# Fitting a helical minibinder to hydantoin utilization protein B

The binding site on hydantoin utilization protein B from Desulfovibrionales poses a problem of mixed chemistry. Its strands and loops present methionines, leucines and a phenylalanine alongside a histidine and acidic side chains. A partner must cover the nonpolar surface while leaving the polar groups satisfied.

Target sequence: MCLAIPAEVVELHPNDMARCRVGKSDTYVDVSTMLLETAAEIGDYLIVHAGFALRKLDFQEAQETLRLLRQMANINEDSPGAF

Starting minibinder, 68 residues: SRKERAKREMRRDLRIIEREKAGDPILVDAFRGLINRRLRAIDRGEMSPGEAEDAARRVRNLVNMALQ

Folding the sequences together gives this model.
């Protein structure tokens, strides 16, 4: 799918590894950050694929993706006016 | 030379990932980008021989990780 779920860096580990939280879930993945052009930092949102971080989401991309995920979660509750 | 050996090793590893992960072009493109950037850096004189050897070793480790 074109819309990726962002993975937020929560820990940095030796050898260019990072532990990331998938979306807003309780699911964590360990990924290699060595394909990134710039070092990963805690709080970064990453596109992950096949155990690798492929790129960082910029601030605007991350916020829009989180907004969409919140909208999708809230669709199961009530009327659209509740957003 | 040490630099030329490092480049040959990285080119070989690129061919391996291109073959073994041909079904995942997203992953292949990411590896190709990384490897080509390092090859160009060596060609431009931006790496010492030791840095080139370290880059080749790190690429091999990444390829091995991807093939697991």
């Amino acid at each position: 799918m074109c819309l990726a779920i962002p993975a937020e860096v929560v820990e940095l580990h030796p050898n260019d590894m990072a532990r990331c939280r998938v979306g807003k879930s309780d699911t964590y993945v360990d990924v290699s950050t060595m394909l990134l052009e710039t070092a990963a930092e805690i709080g970064d949102y990453l596109i992950v694929h096949a155990g690798f971080a492929l790129r960082k989401l910029d601030f605007q991309e991350a916020q829009e993706t989180l907004r969409l995920l919140r909208q999708m979660a809230n669709i199961n509750e009530d009327s659209p006016g509740a957003f | 030379s040490r630099k030329e050996r490092a480049k040959r090793e990285m080119r070989r590893d690129l061919r391996i990932i291109e073959r073994e992960k041909a079904g995942d072009p997203i992953l292949v493109d990411a590896f190709r980008g990384l490897i080509n950037r390092r090859l160009r850096a060596i060609d431009r004189g931006e790496m010492s021989p030791g840095e080139a050897e370290d880059a080749a070793r790190r690429v091999r480790n990444l390829v091995n990780m991807a093939l697991q």

All structures and effects on binding here are computed estimates, presumably reasonable but not measured.

At the start, binder D24 and I26 meet target H49, while binder L27, F31, L62, M65 and A66 gather around target F52. Binder F31 and L34 touch target L35, and binder R37 and R58 form salt bridges with target E37 and D16, respectively. Each round makes substitutions in the current lead, the best binder so far, and is judged against it.

## Round 1: D24Y

Against the target, D24Y is predicted to make a far worse binder. The aspartate, in a binder loop, rests against target H49 and hydrogen-bonds to it, whereas the tyrosine variant cannot be placed reliably. A bulky ring probably cannot reproduce that short polar contact. D24 stays.

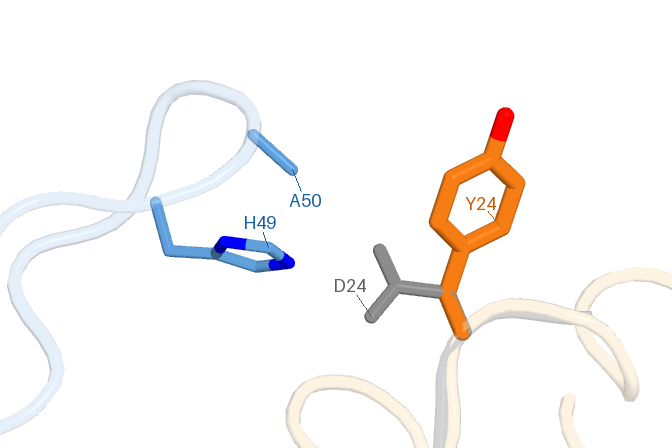
D24Y overlaid on the earlier pose near target H49 and A50, with the old side chain gray, the new one orange and target residues blue. Here and below, any dashes link polar atoms that lie close in one sampled model; the text follows the consensus of the predictions, so the two can differ.

## Round 2: L34V

If tested, L34V should come out ahead of the current lead. Valine keeps this helix 2 position in contact with target L35, and binder R58 gains a hydrogen bond to the backbone of target M34. The helices may settle a little differently against the site. V34 is carried forward.

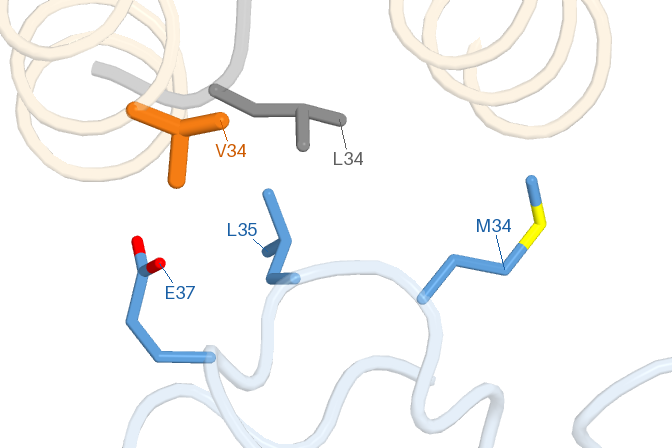
L34V with target M34, L35 and E37.

## Round 3: D24L/A30W

In predicted binding, the D24L/A30W variant is severely impaired. Leucine cannot keep the hydrogen bond to target H49, and tryptophan adds bulk in helix 2 where alanine only grazes target L35 and L54. No dependable bound arrangement emerges. Either substitution could be responsible, and both are dropped.

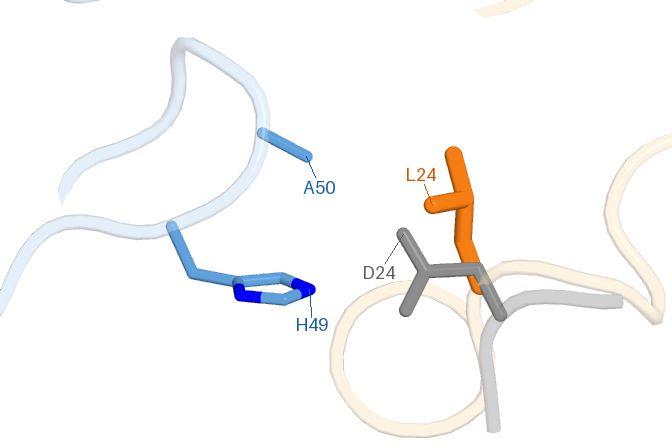
D24L overlaid on the earlier pose, beside target H49 and A50.

## Round 4: F31D

Introducing F31D is expected to lower affinity sharply. The phenylalanine in helix 2 lies against target L35 and F52, and with aspartate the binder finds no convincing position. Replacing a ring with a charge that is costly to bury is the likely cause. The lead is unchanged.

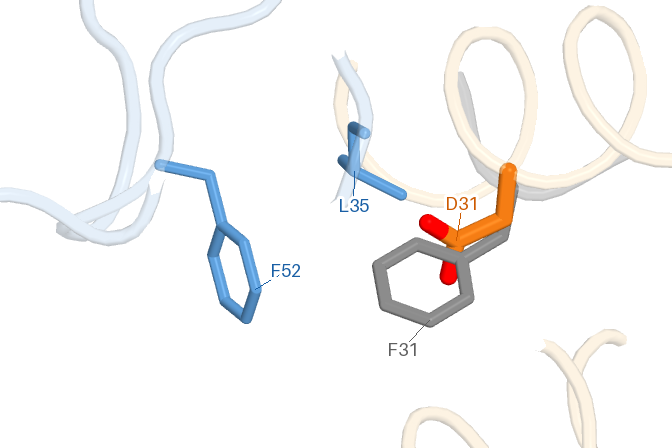
F31D with target L35 and F52.

## Round 5: I26E

The prediction for I26E is weaker binding. Isoleucine in helix 2 touches target H49, while glutamate meets target L54 instead. Binder R58 also loses its hydrogen bond to target M34, and binder M65 its contact with that residue. A nonpolar neighbor may suit the histidine better, and I26 is retained.

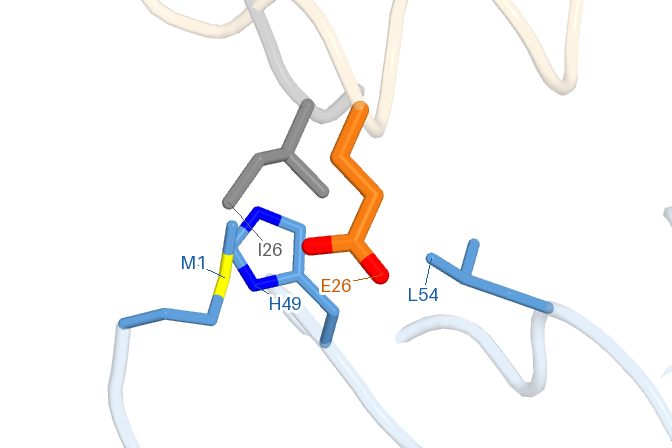
I26E with target M1, H49 and L54.

## Round 6: L62K/A66L

Together, L62K/A66L should make a much poorer binder. In the lead's helix 3, L62 contacts target M34 and L35, and A66 contacts target F52. The variant has no well-defined placement, which could reflect a buried charge, crowding or both. Neither substitution is kept.

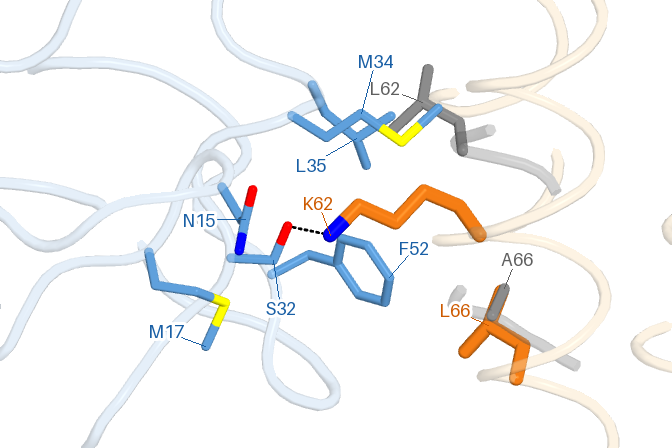
L62K/A66L with target N15, M17, S32, M34, L35 and F52.

## Round 7: L27D

In a test, L27D should finish far behind the current lead. Leucine in helix 2 covers target A50 and F52, and the aspartate variant cannot be positioned with confidence. Those nonpolar side chains presumably offer a carboxylate nothing in exchange for its lost water. L27 remains.

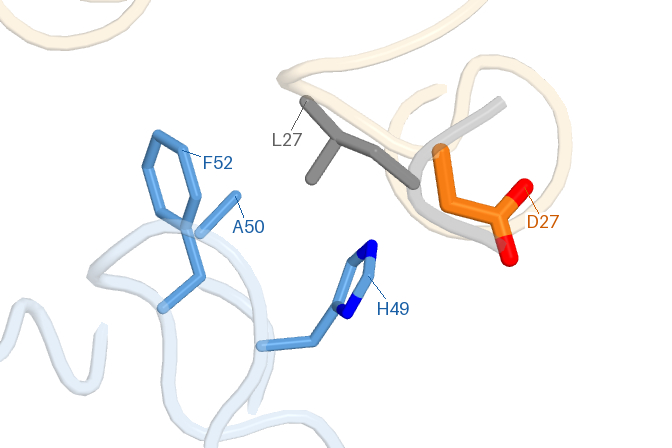
L27D with target H49, A50 and F52.

## Round 8: R58I

Modelled binding is impaired in the R58I variant. Arginine reaches from helix 3 to lie along target M34 and hydrogen-bond to its backbone. Isoleucine only brushes that methionine, and binder M65 loses contact with it too. The short, branched replacement seems to fit this spot less well, and the lead keeps R58.

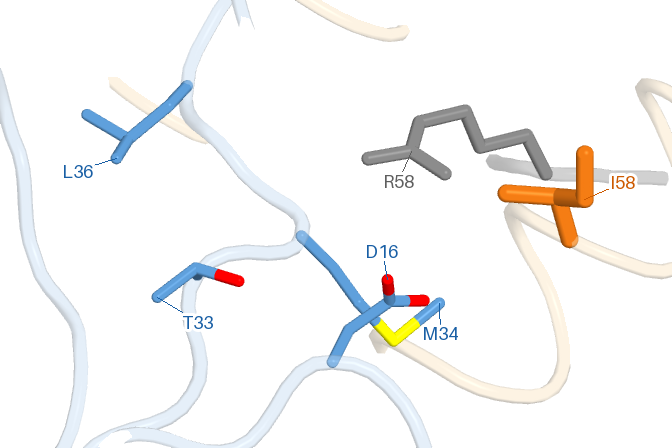
R58I with target D16, T33, M34 and L36.

## Round 9: L62A

Introducing L62A greatly raises predicted affinity. Leucine in helix 3 touches target M34 and L35, whereas alanine touches target M34 and F52. Binder F31 now reaches target M34, binder M65 moves from that residue to target M17, and binder R58 gives up its contacts with target M34. Removing bulk apparently lets the nonpolar surfaces fit together better. A62 joins V34 in the lead.

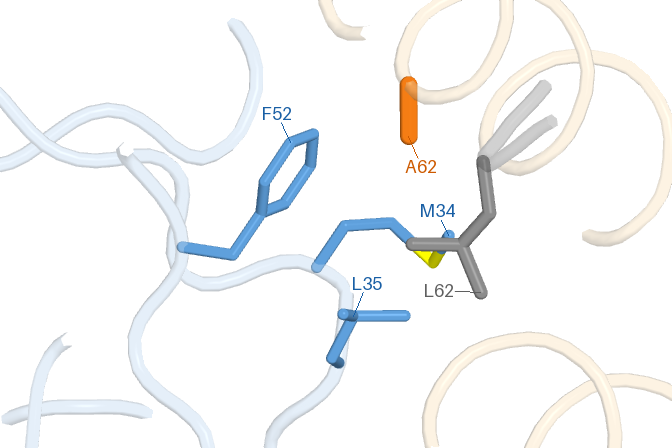
L62A with target M34, L35 and F52.

## Round 10: V59R

For V59R, the forecast is much weaker binding. Valine in helix 3 scarcely reaches target M34, while arginine hydrogen-bonds to its backbone. That methionine gains contact with binder N61 but loses binder F31. The new bond may not repay the cost of accommodating a long, charged side chain. V59 stays.

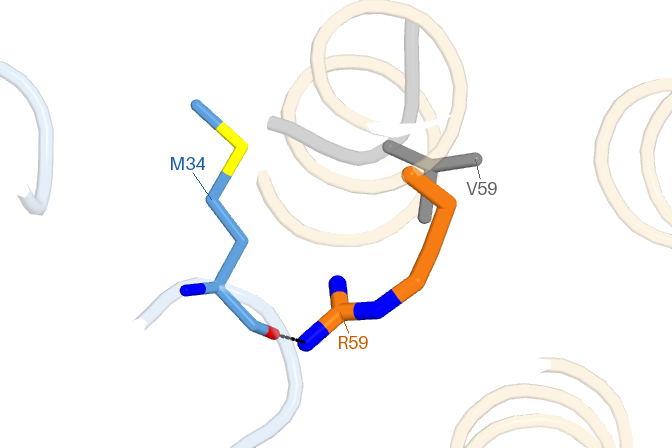
V59R with target M34.

## Round 11: F31I

Against this site, F31I is computed to make a far worse binder. Phenylalanine spans target M34, L35 and F52, but isoleucine reaches only L35 among them, and binder A62 also loses target F52. Nonpolar character alone appears insufficient without the ring's breadth. F31 is retained.

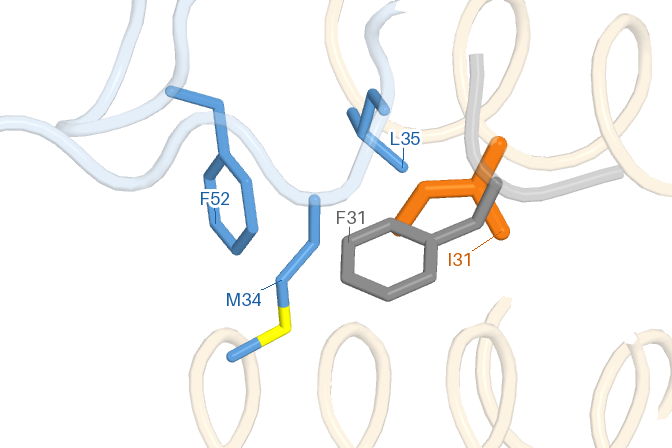
F31I with target M34, L35 and F52.

## Round 12: G50D

If tested, G50D should come out about level with the current lead. Neither residue at this helix 3 position makes lasting contact with the target, which probably explains the tolerance, although binder F31 loses touch with target M34. The substitution is not adopted.

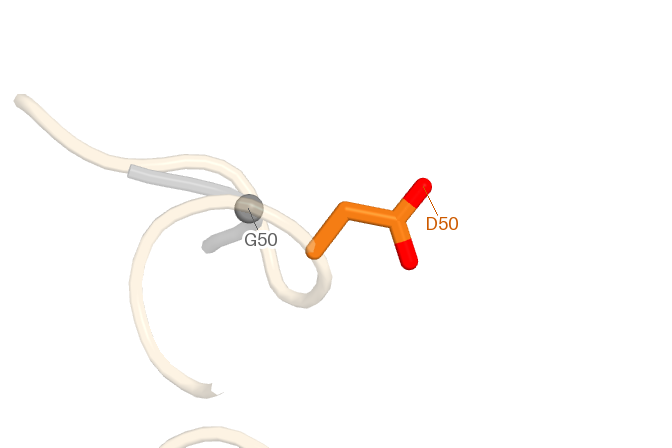
G50D, with no target residue near enough to be drawn.

## Round 13: I26V/A30L

Predicted binding is heavily impaired in the I26V/A30L variant. In helix 2, valine still touches target H49, and leucine presses against target L35 and L54, which alanine only skims. Binder A62 gains target L35, and target M34 exchanges binder F31 for binder N61. Bulk at position 30 may shift the fit, but the two effects cannot be separated. Both substitutions are set aside.

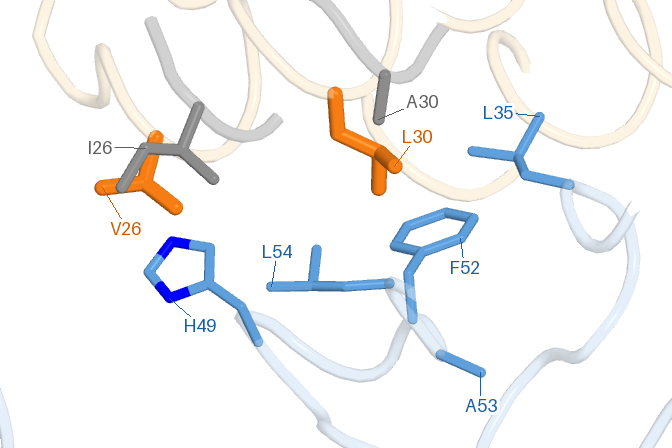
I26V/A30L with target L35, H49, F52, A53 and L54.

## Round 14: A62I

Introducing A62I should lower affinity steeply. Isoleucine contacts target M34 and L35, as leucine does in earlier designs, in place of alanine's contacts with target M34 and F52. Binder F31 loses target M34, and binder M65 loses target M17. This reversal suggests that the position suits a small side chain. A62 remains.

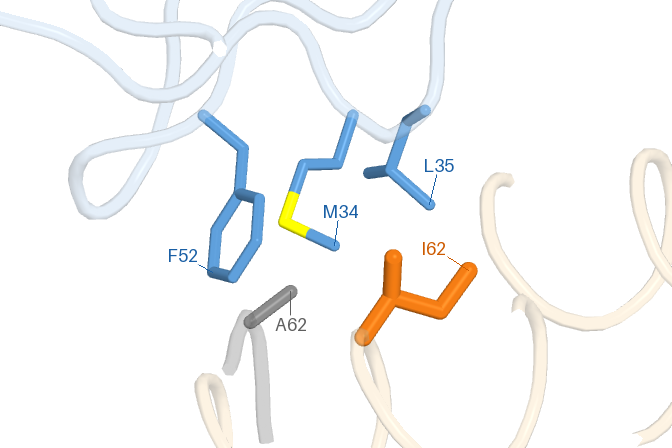
A62I with target M34, L35 and F52.

## Round 15: L27F

The computed effect of L27F is a large weakening of binding. Leucine meets target A50 and F52, while phenylalanine meets target L35 and F52. Binder F31 loses its own contact with target F52, so the new ring may compete with it for space. The lead keeps L27.

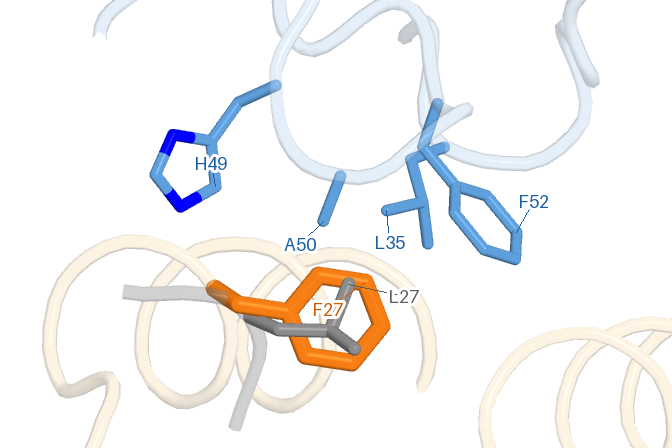
L27F with target L35, H49, A50 and F52.

## Round 16: V34M/R37K

Against the target, V34M/R37K is predicted to make a better binder. In helix 2, methionine keeps valine's contact with target L35 and adds target M34. Lysine replaces arginine's salt bridge to target E37 with a hydrogen bond to that residue's backbone.

Elsewhere, binder R58 regains target M34, while binder F31, A62 and M65 lose target M34, F52 and S32, respectively. Methionine's reach or lysine's bond could account for the gain, but neither substitution is tried alone. Both are carried forward.

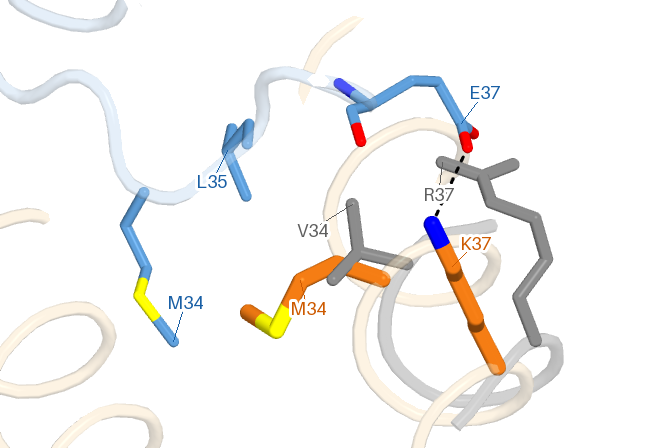
V34M/R37K with target M34, L35 and E37.

## The resulting design

The best design overall differs from the start by L34M/R37K/L62A. It is predicted to bind far better, and its interface is modelled with confidence.

Final sequence: SRKERAKREMRRDLRIIEREKAGDPILVDAFRGMINKRLRAIDRGEMSPGEAEDAARRVRNAVNMALQ

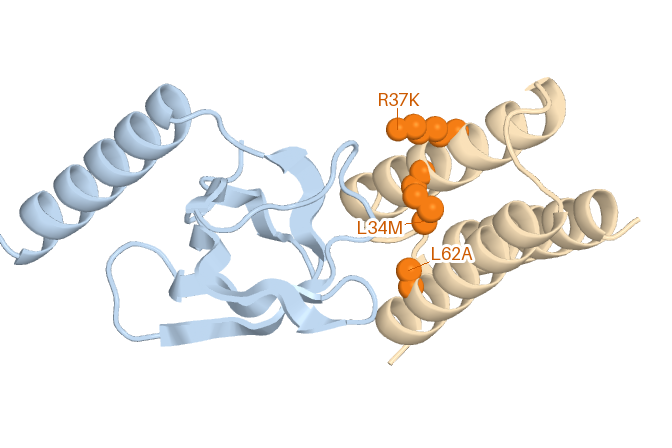
The final complex, with the target pale blue, the binder pale orange and side chains that differ from the start as orange spheres.

## What this target wants from a binder

The predictions favor a closely fitted nonpolar face over target M34, L35, A50 and F52. On the binder, that means leucine at 27, phenylalanine at 31 and a small residue at 62, where alanine gives the largest predicted gain. Binder M65 and A66 complete the cover of target F52.

Around this core, they favor binder D24 hydrogen-bonding to target H49, with isoleucine at 26 alongside. Arginine is preferred to isoleucine at binder position 58, where it pairs with target D16 in the final model. Binder M34 and K37 are supported as a pair.

The changes to avoid are acidic residues at binder positions 26, 27 and 31, tyrosine at 24 and arginine at 59. Added bulk at 30 or 66 is suspect, though tried only in combination. Even nonpolar replacements at 27, 31 and 62 can sharply reduce predicted binding, so each side chain needs a suitable shape as well as suitable chemistry.